Substitutions in a minibinder against a DUF695 domain-containing protein

Target, a DUF695 domain-containing protein from Eubacteriales: MSVLDRNVIDFGHEDDDKVTLCISDHIPWDSEILRAHLEVLQDKVNDYLDYIASGQIYEDFGGNGKTPNIKIIFCHKPTKEVEFFLNKIKETVINNEYTFEWIYRPV

Starting minibinder: MSPQEKENLKKVLQELISDYGEKRVKEAIADVERRYKENPSFLDIPKPDPLAKLLVSMYKELLAGGASFEDQFQ

Predicted structure:
Amino acid sequence: MSVLDRNVIDFGHEDDDKVTLCISDHIPWDSEILRAHLEVLQDKVNDYLDYIASGQIYEDFGGNGKTPNIKIIFCHKPTKEVEFFLNKIKETVINNEYTFEWIYRPV
Amino acid sequence: MSPQEKENLKKVLQELISDYGEKRVKEAIADVERRYKENPSFLDIPKPDPLAKLLVSMYKELLAGGASFEDQFQ
Repeated sequence: MSVLDRNVIDFGHEDDDKVTLCISDHIPWDSEILRAHLEVLQDKVNDYLDYIASGQIYEDFGGNGKTPNIKIIFCHKPTKEVEFFLNKIKETVINNEYTFEWIYRPV
Repeated sequence: MSPQEKENLKKVLQELISDYGEKRVKEAIADVERRYKENPSFLDIPKPDPLAKLLVSMYKELLAGGASFEDQFQ
């Protein structure tokens, strides 16, 4: 399961103070298709926001009362241009009082 | 299209094939090409599906560079 699968949570886990929902993005960064790639990623984040707002997160992962956290795990290191867009997504997520982060984890 | 741009696109296609299967990706490519020949404005219609969204974006760049999807599968 990955960023290419709409309406699916790739995986998640409960921490001490958070319930973290992860997106796995394995698509190489390519300047010619960057806009399309970021739209795919934005749509996946929006699917996660809908899932959280429905309350299904607590039924599936437990941790009732804990803060939802969205974490993107990239196989390919984000460029500065990509990081600019990730910060815009972060603003949207924190406006819902959720948290948002990303990491680079090469295969 | 430069050699590096072609190699990057090939890597993206390989990830799509890994996720969707070669048959599904080849059928989607053929559909994009067919629909474009029928109506060039097809490429400008928003696509909700990630596979279609990425393939259309690739096809636009291939057309601009005078290349084809066939070059990327070889």

All structures and effects on binding described here are computed predictions, not measurements.

Round 1. Q: With the starting design as the reference, what does changing binder lysine 53 to leucine do? A: Predicted affinity falls steeply. Lys53, in helix 4, lies against target Glu39 and Val40 and forms salt bridges with Glu39 and Asp43. Leucine cannot pair with those acids, which may be why the variant has no reliable modelled position on the target.

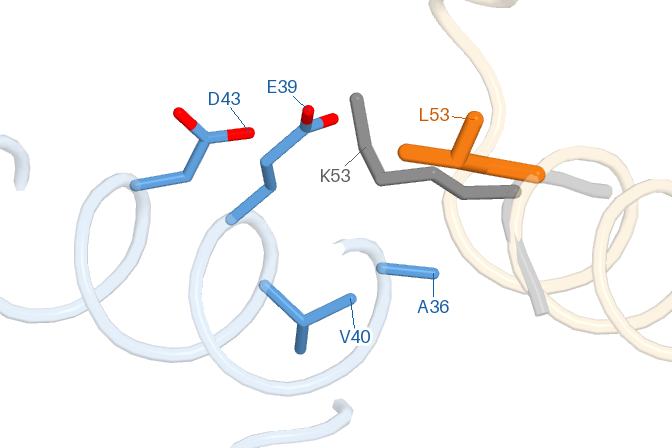
Lysine 53 to leucine, overlaid on the reference pose, with the old side chain gray, the new one orange and target Ala36, Glu39, Val40 and Asp43 blue. Throughout, dashed lines are the polar contacts of just the one model drawn; the description keeps to bonds found in a majority of the models.

Round 2. Q: How does binder valine 12 to tyrosine fare? A: The predicted effect is strongly negative. Val12, in helix 1, makes nonpolar contact with target Pro28 and Ile33. A large aromatic ring probably does not fit there, though the variant's placement is too uncertain to tell.

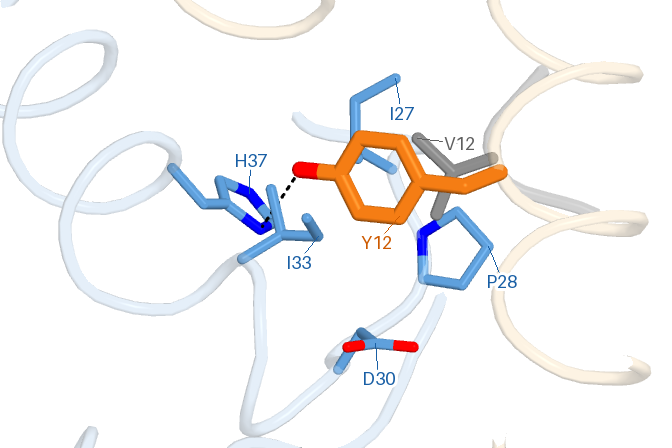
Valine 12 to tyrosine, with target Ile27, Pro28, Asp30, Ile33 and His37.

Round 3. Q: What about binder lysine 11 to arginine? A: Predicted affinity is essentially unchanged, and the substitution is not kept. Lys11, in helix 1, only grazes target Pro28. Arginine keeps the charge and rests more fully on that ring, while binder Leu54 loses contact with target His37.

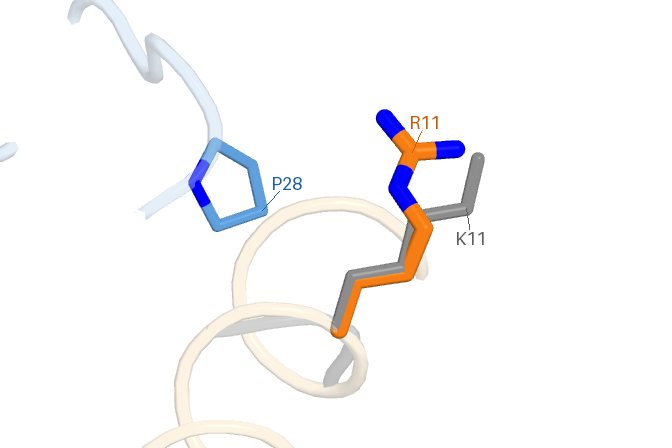
Lysine 11 to arginine, with target Pro28.

Round 4. Q: What follows from changing binder serine 57 to tryptophan? A: This is expected to hurt. The small Ser57 of helix 4 sits against target Ile33. With tryptophan the binder cannot be placed with confidence, perhaps because the bulky ring crowds the target's helix.

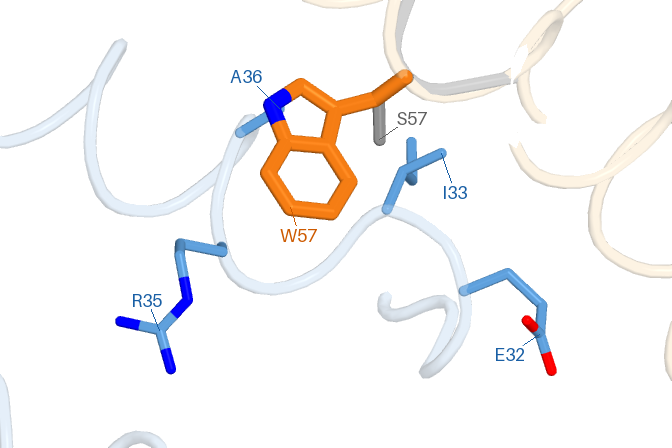
Serine 57 to tryptophan, with target Glu32, Ile33, Arg35 and Ala36.

Round 5. Q: How does binder leucine 9 to tyrosine compare with the reference? A: Predicted affinity is lower. Leu9, in helix 1, just brushes target Asp30 and Ile33, and tyrosine adds only a glancing contact with Glu32. Binder Leu54 loses contact with target His37, but that carries no apparent cost in round 3, so the contacts leave this result unexplained.

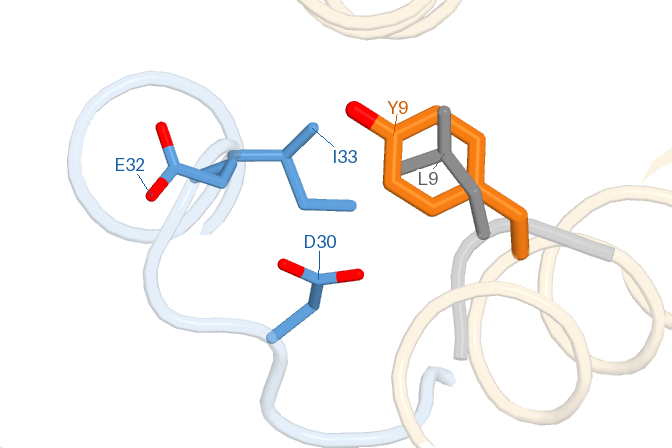
Leucine 9 to tyrosine, with target Asp30, Glu32 and Ile33.

Round 6. Q: What does binder lysine 53 to alanine do? A: Predicted affinity falls, and the modelled arrangement is unreliable. Alanine lacks both the long chain that meets target Val40 and the charge that pairs with Glu39 and Asp43. Lost charge is a plausible cause shared with round 1.

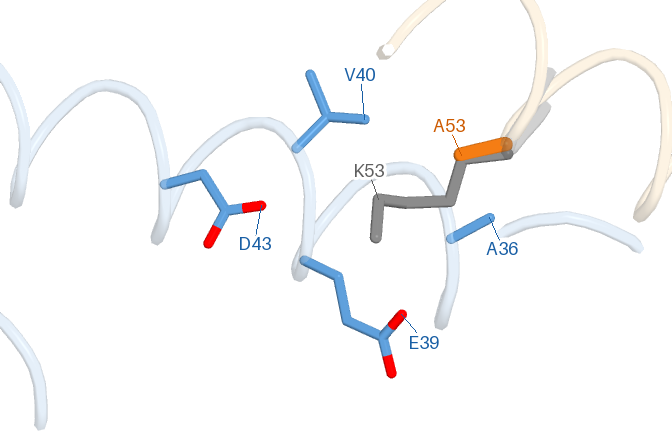
Lysine 53 to alanine, with target Ala36, Glu39, Val40 and Asp43.

Round 7. Q: And binder leucine 54 to valine? A: It is expected to hurt greatly. Leu54 reaches from helix 4 to target Ala36, His37 and Val40. The variant has no dependable placement; valine is shorter and less suited to a helix, and either trait could contribute.

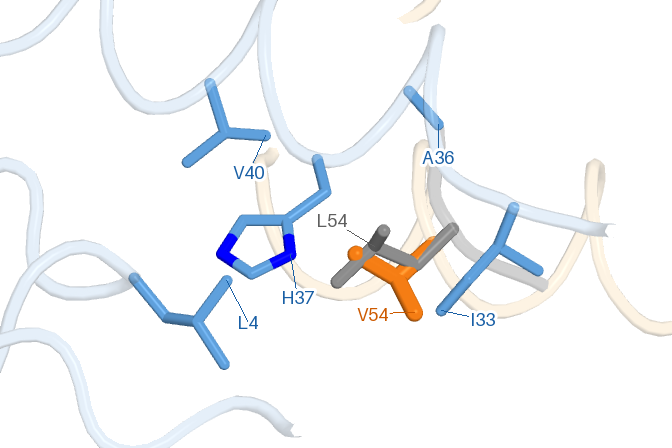
Leucine 54 to valine, with target Leu4, Ile33, Ala36, His37 and Val40.

Round 8. Q: What is the effect of binder proline 50 to phenylalanine? A: Predicted affinity is much lower. Pro50, early in helix 4, nestles against target Leu4, Arg6 and Val40. Its compact, rigid ring may fit where phenylalanine cannot, although the new contacts are uncertain.

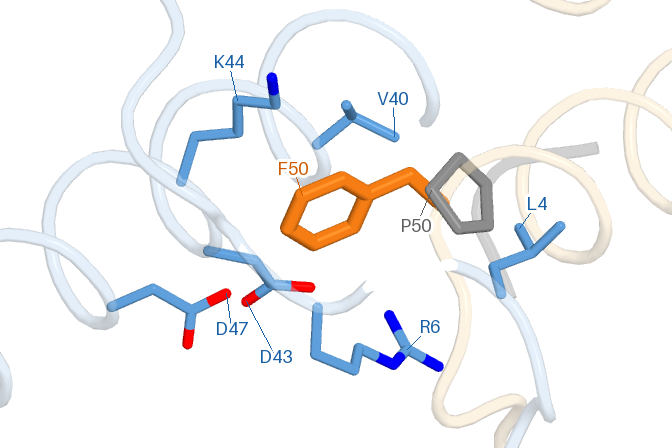
Proline 50 to phenylalanine, with target residues including Leu4, Arg6 and Val40.

Round 9. Q: How does binder methionine 58 to histidine fare? A: Predicted affinity falls sharply, and no trustworthy complex emerges. Met58, in helix 4, lays a flexible nonpolar chain against target Ile33, a surface that a polar ring probably suits less well.

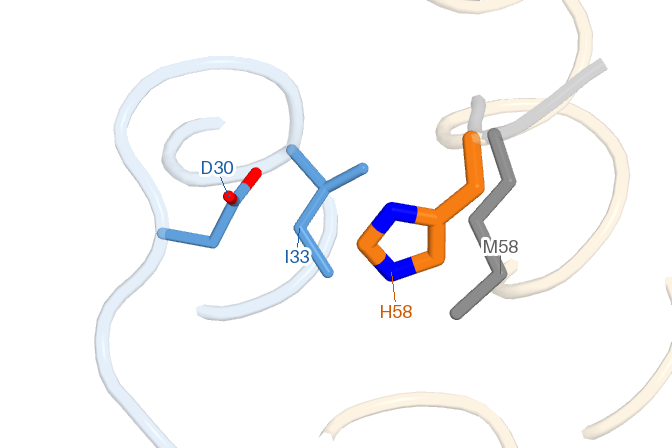
Methionine 58 to histidine, overlaid on the reference pose, with target Asp30 and Ile33.

Round 10. Q: What about binder aspartate 19 to histidine? A: Predicted affinity rises greatly, and this variant becomes the reference. Asp19, in helix 1, hydrogen-bonds to target Ser2 and His26 and touches Leu4. Histidine keeps the Leu4 contact and bonds to target Asp5 instead, while binder Lys11 settles against target Pro28. The gain plausibly comes from replacing a negative charge near Asp5 with a hydrogen-bond donor.

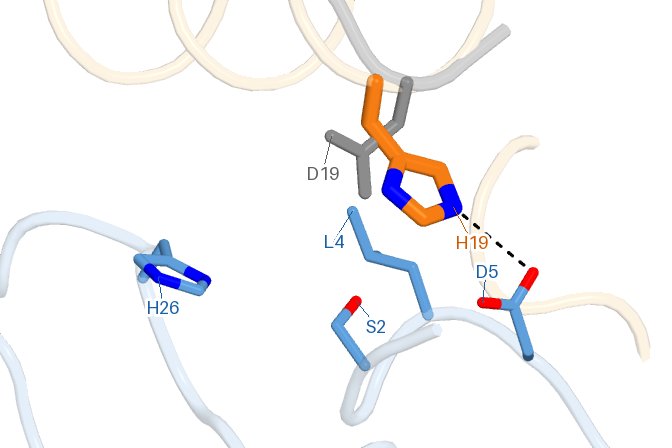
Aspartate 19 to histidine, with target Ser2, Leu4, Asp5 and His26.

Round 11. Q: With His19 in the binder, what does proline 48 to glutamate do? A: The predicted effect is large and negative. The backbone of binder Pro48, in a loop, hydrogen-bonds to target Arg6. Glutamate scarcely reaches that arginine despite their opposite charges, and the bond is lost. Proline's stiffness may hold the loop in the shape the bond requires.

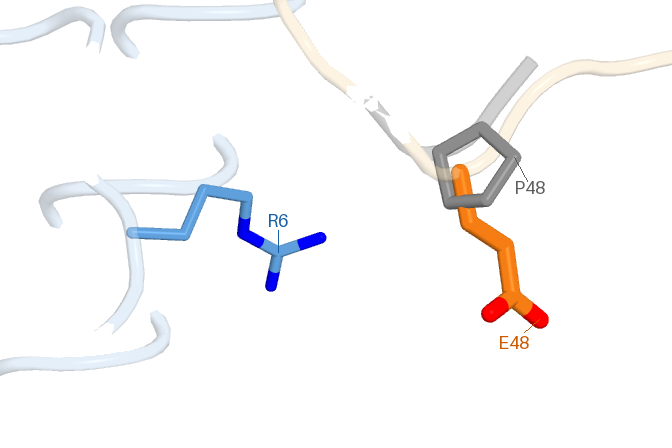
Proline 48 to glutamate, with target Arg6.

Round 12. Q: What follows from binder glutamate 15 to asparagine? A: Predicted affinity is lower. Glu15, in helix 1, stretches along target His26, Ile27 and Pro28. Asparagine hydrogen-bonds to the His26 backbone but keeps only the packing against Pro28, and binder Lys11 loses its own contact with that proline. The new bond apparently does not repay the lost packing.

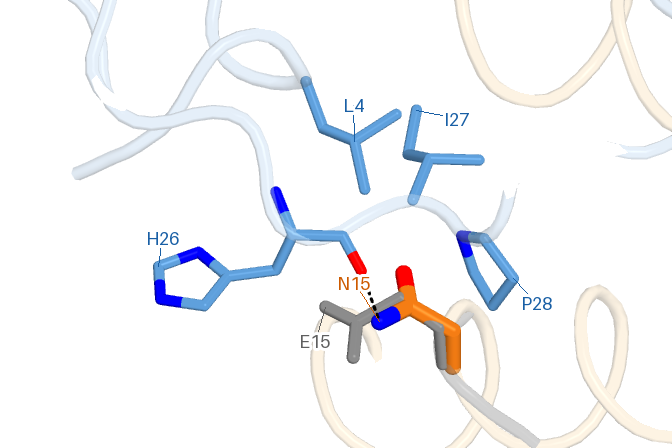
Glutamate 15 to asparagine, with target Leu4, His26, Ile27 and Pro28.

Round 13. Q: How does binder lysine 53 to arginine compare? A: Predicted affinity is far lower, and the binder's position becomes uncertain. In the reference, Lys53 touches target Ala36, Glu39 and Val40 and pairs with Glu39 and Asp43. Arginine is also positive, so charge alone seems insufficient; lysine's slimmer tip may matter too.

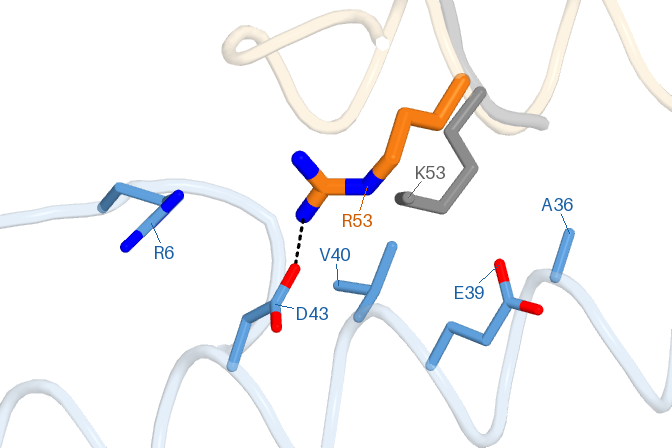
Lysine 53 to arginine, with target Arg6, Ala36, Glu39, Val40 and Asp43.

Round 14. Q: What does binder leucine 54 to histidine do? A: It is expected to hurt severely. Leucine's contacts with target Ala36, His37 and Val40 give way to a poorly defined complex. A flat, polar ring is probably a weak match for this largely nonpolar patch.

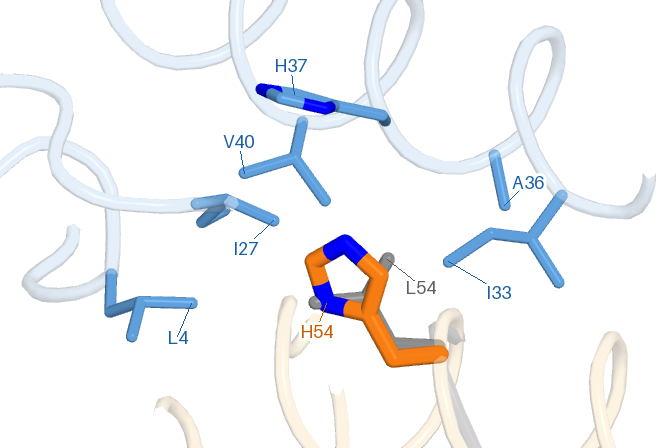
Leucine 54 to histidine, overlaid on the reference pose, with target residues including Ala36, His37 and Val40.

Round 15. Q: And binder leucine 54 to tyrosine? A: The predicted effect is negative. On the target, tyrosine gives up Ala36, keeps His37 and Val40, reaches Leu4, Ile27 and Ile33, and hydrogen-bonds to His37. Binder Leu9 and Val12 gain contacts with target Ile33 and Ile27 respectively, while binder Lys11 and Glu15 lose theirs with target Pro28 and His26. The larger ring may shift helix 1, but the contacts give no clear explanation.

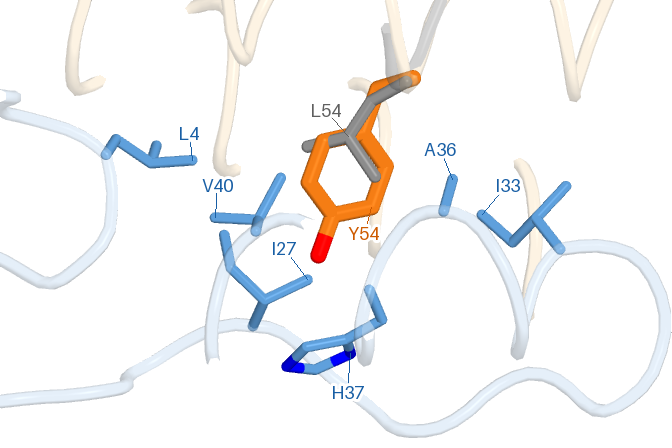
Leucine 54 to tyrosine, with target Leu4, Ile27, Ile33, Ala36, His37 and Val40.

Round 16. Q: What is the effect of binder glutamate 61 to alanine? A: Predicted affinity is higher, and Ala61 joins His19 in the reference. Glu61, in helix 4, presses against target Glu32, bringing two negative charges together. Alanine retains the contact and presumably relieves the repulsion.

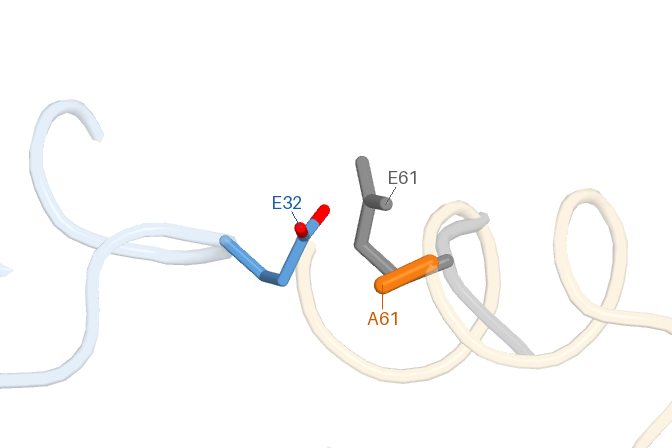
Glutamate 61 to alanine, with target Glu32.

Round 17. Q: How does binder proline 50 to leucine fare? A: Predicted affinity falls a long way. Leucine still meets target Leu4, Arg6 and Val40, and binder Ser57 gains a hydrogen bond to the backbone of target Glu32. However, binder Pro48 loses its bond to target Arg6, and binder Lys53 its packing against target Glu39. Together with round 8, this suggests that proline helps position its neighbours.

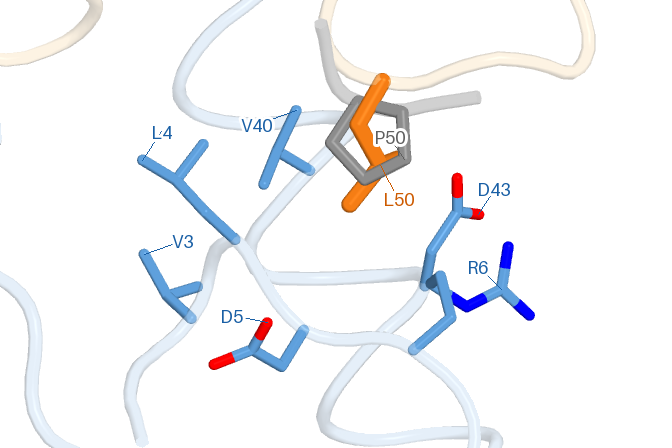
Proline 50 to leucine, with target residues including Leu4, Arg6 and Val40.

The best design combines aspartate 19 to histidine with glutamate 61 to alanine, and its predicted affinity is far higher than the starting design's. Its sequence is: MSPQEKENLKKVLQELISHYGEKRVKEAIADVERRYKENPSFLDIPKPDPLAKLLVSMYKALLAGGASFEDQFQ

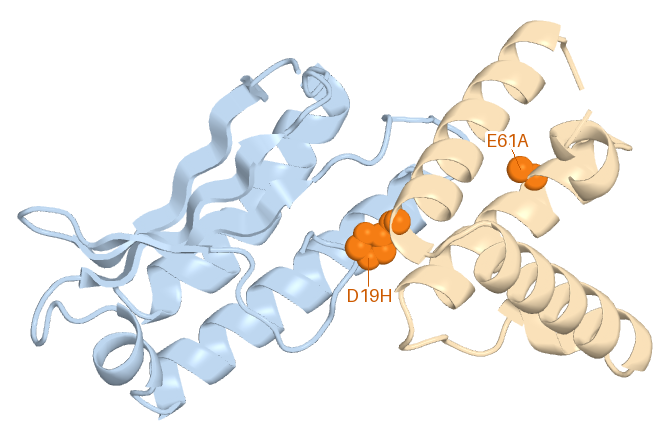
The final complex, with the target pale blue, the binder pale orange and the substituted His19 and Ala61 side chains as orange spheres.

Against this target, the predictions favor a binder that accommodates its acidic residues: a hydrogen-bonding histidine at 19 for target Asp5, an uncharged alanine at 61 beside target Glu32, and lysine at 53 for target Glu39 and Asp43. They also favor nonpolar side chains of matching size, with binder Val12 and Met58 on target Ile33 and binder Leu54 on target Ala36 and Val40. Binder Pro48 and Pro50 are preferred near target Arg6, as is the long Glu15 along the target loop from His26 to Pro28.

The predictions argue against acids at binder positions 19 and 61, large aromatic rings at 9, 12, 50, 54 and 57, and histidine at 54 and 58. Even the conservative choices of arginine at 53 and valine at 54 are expected to hurt greatly.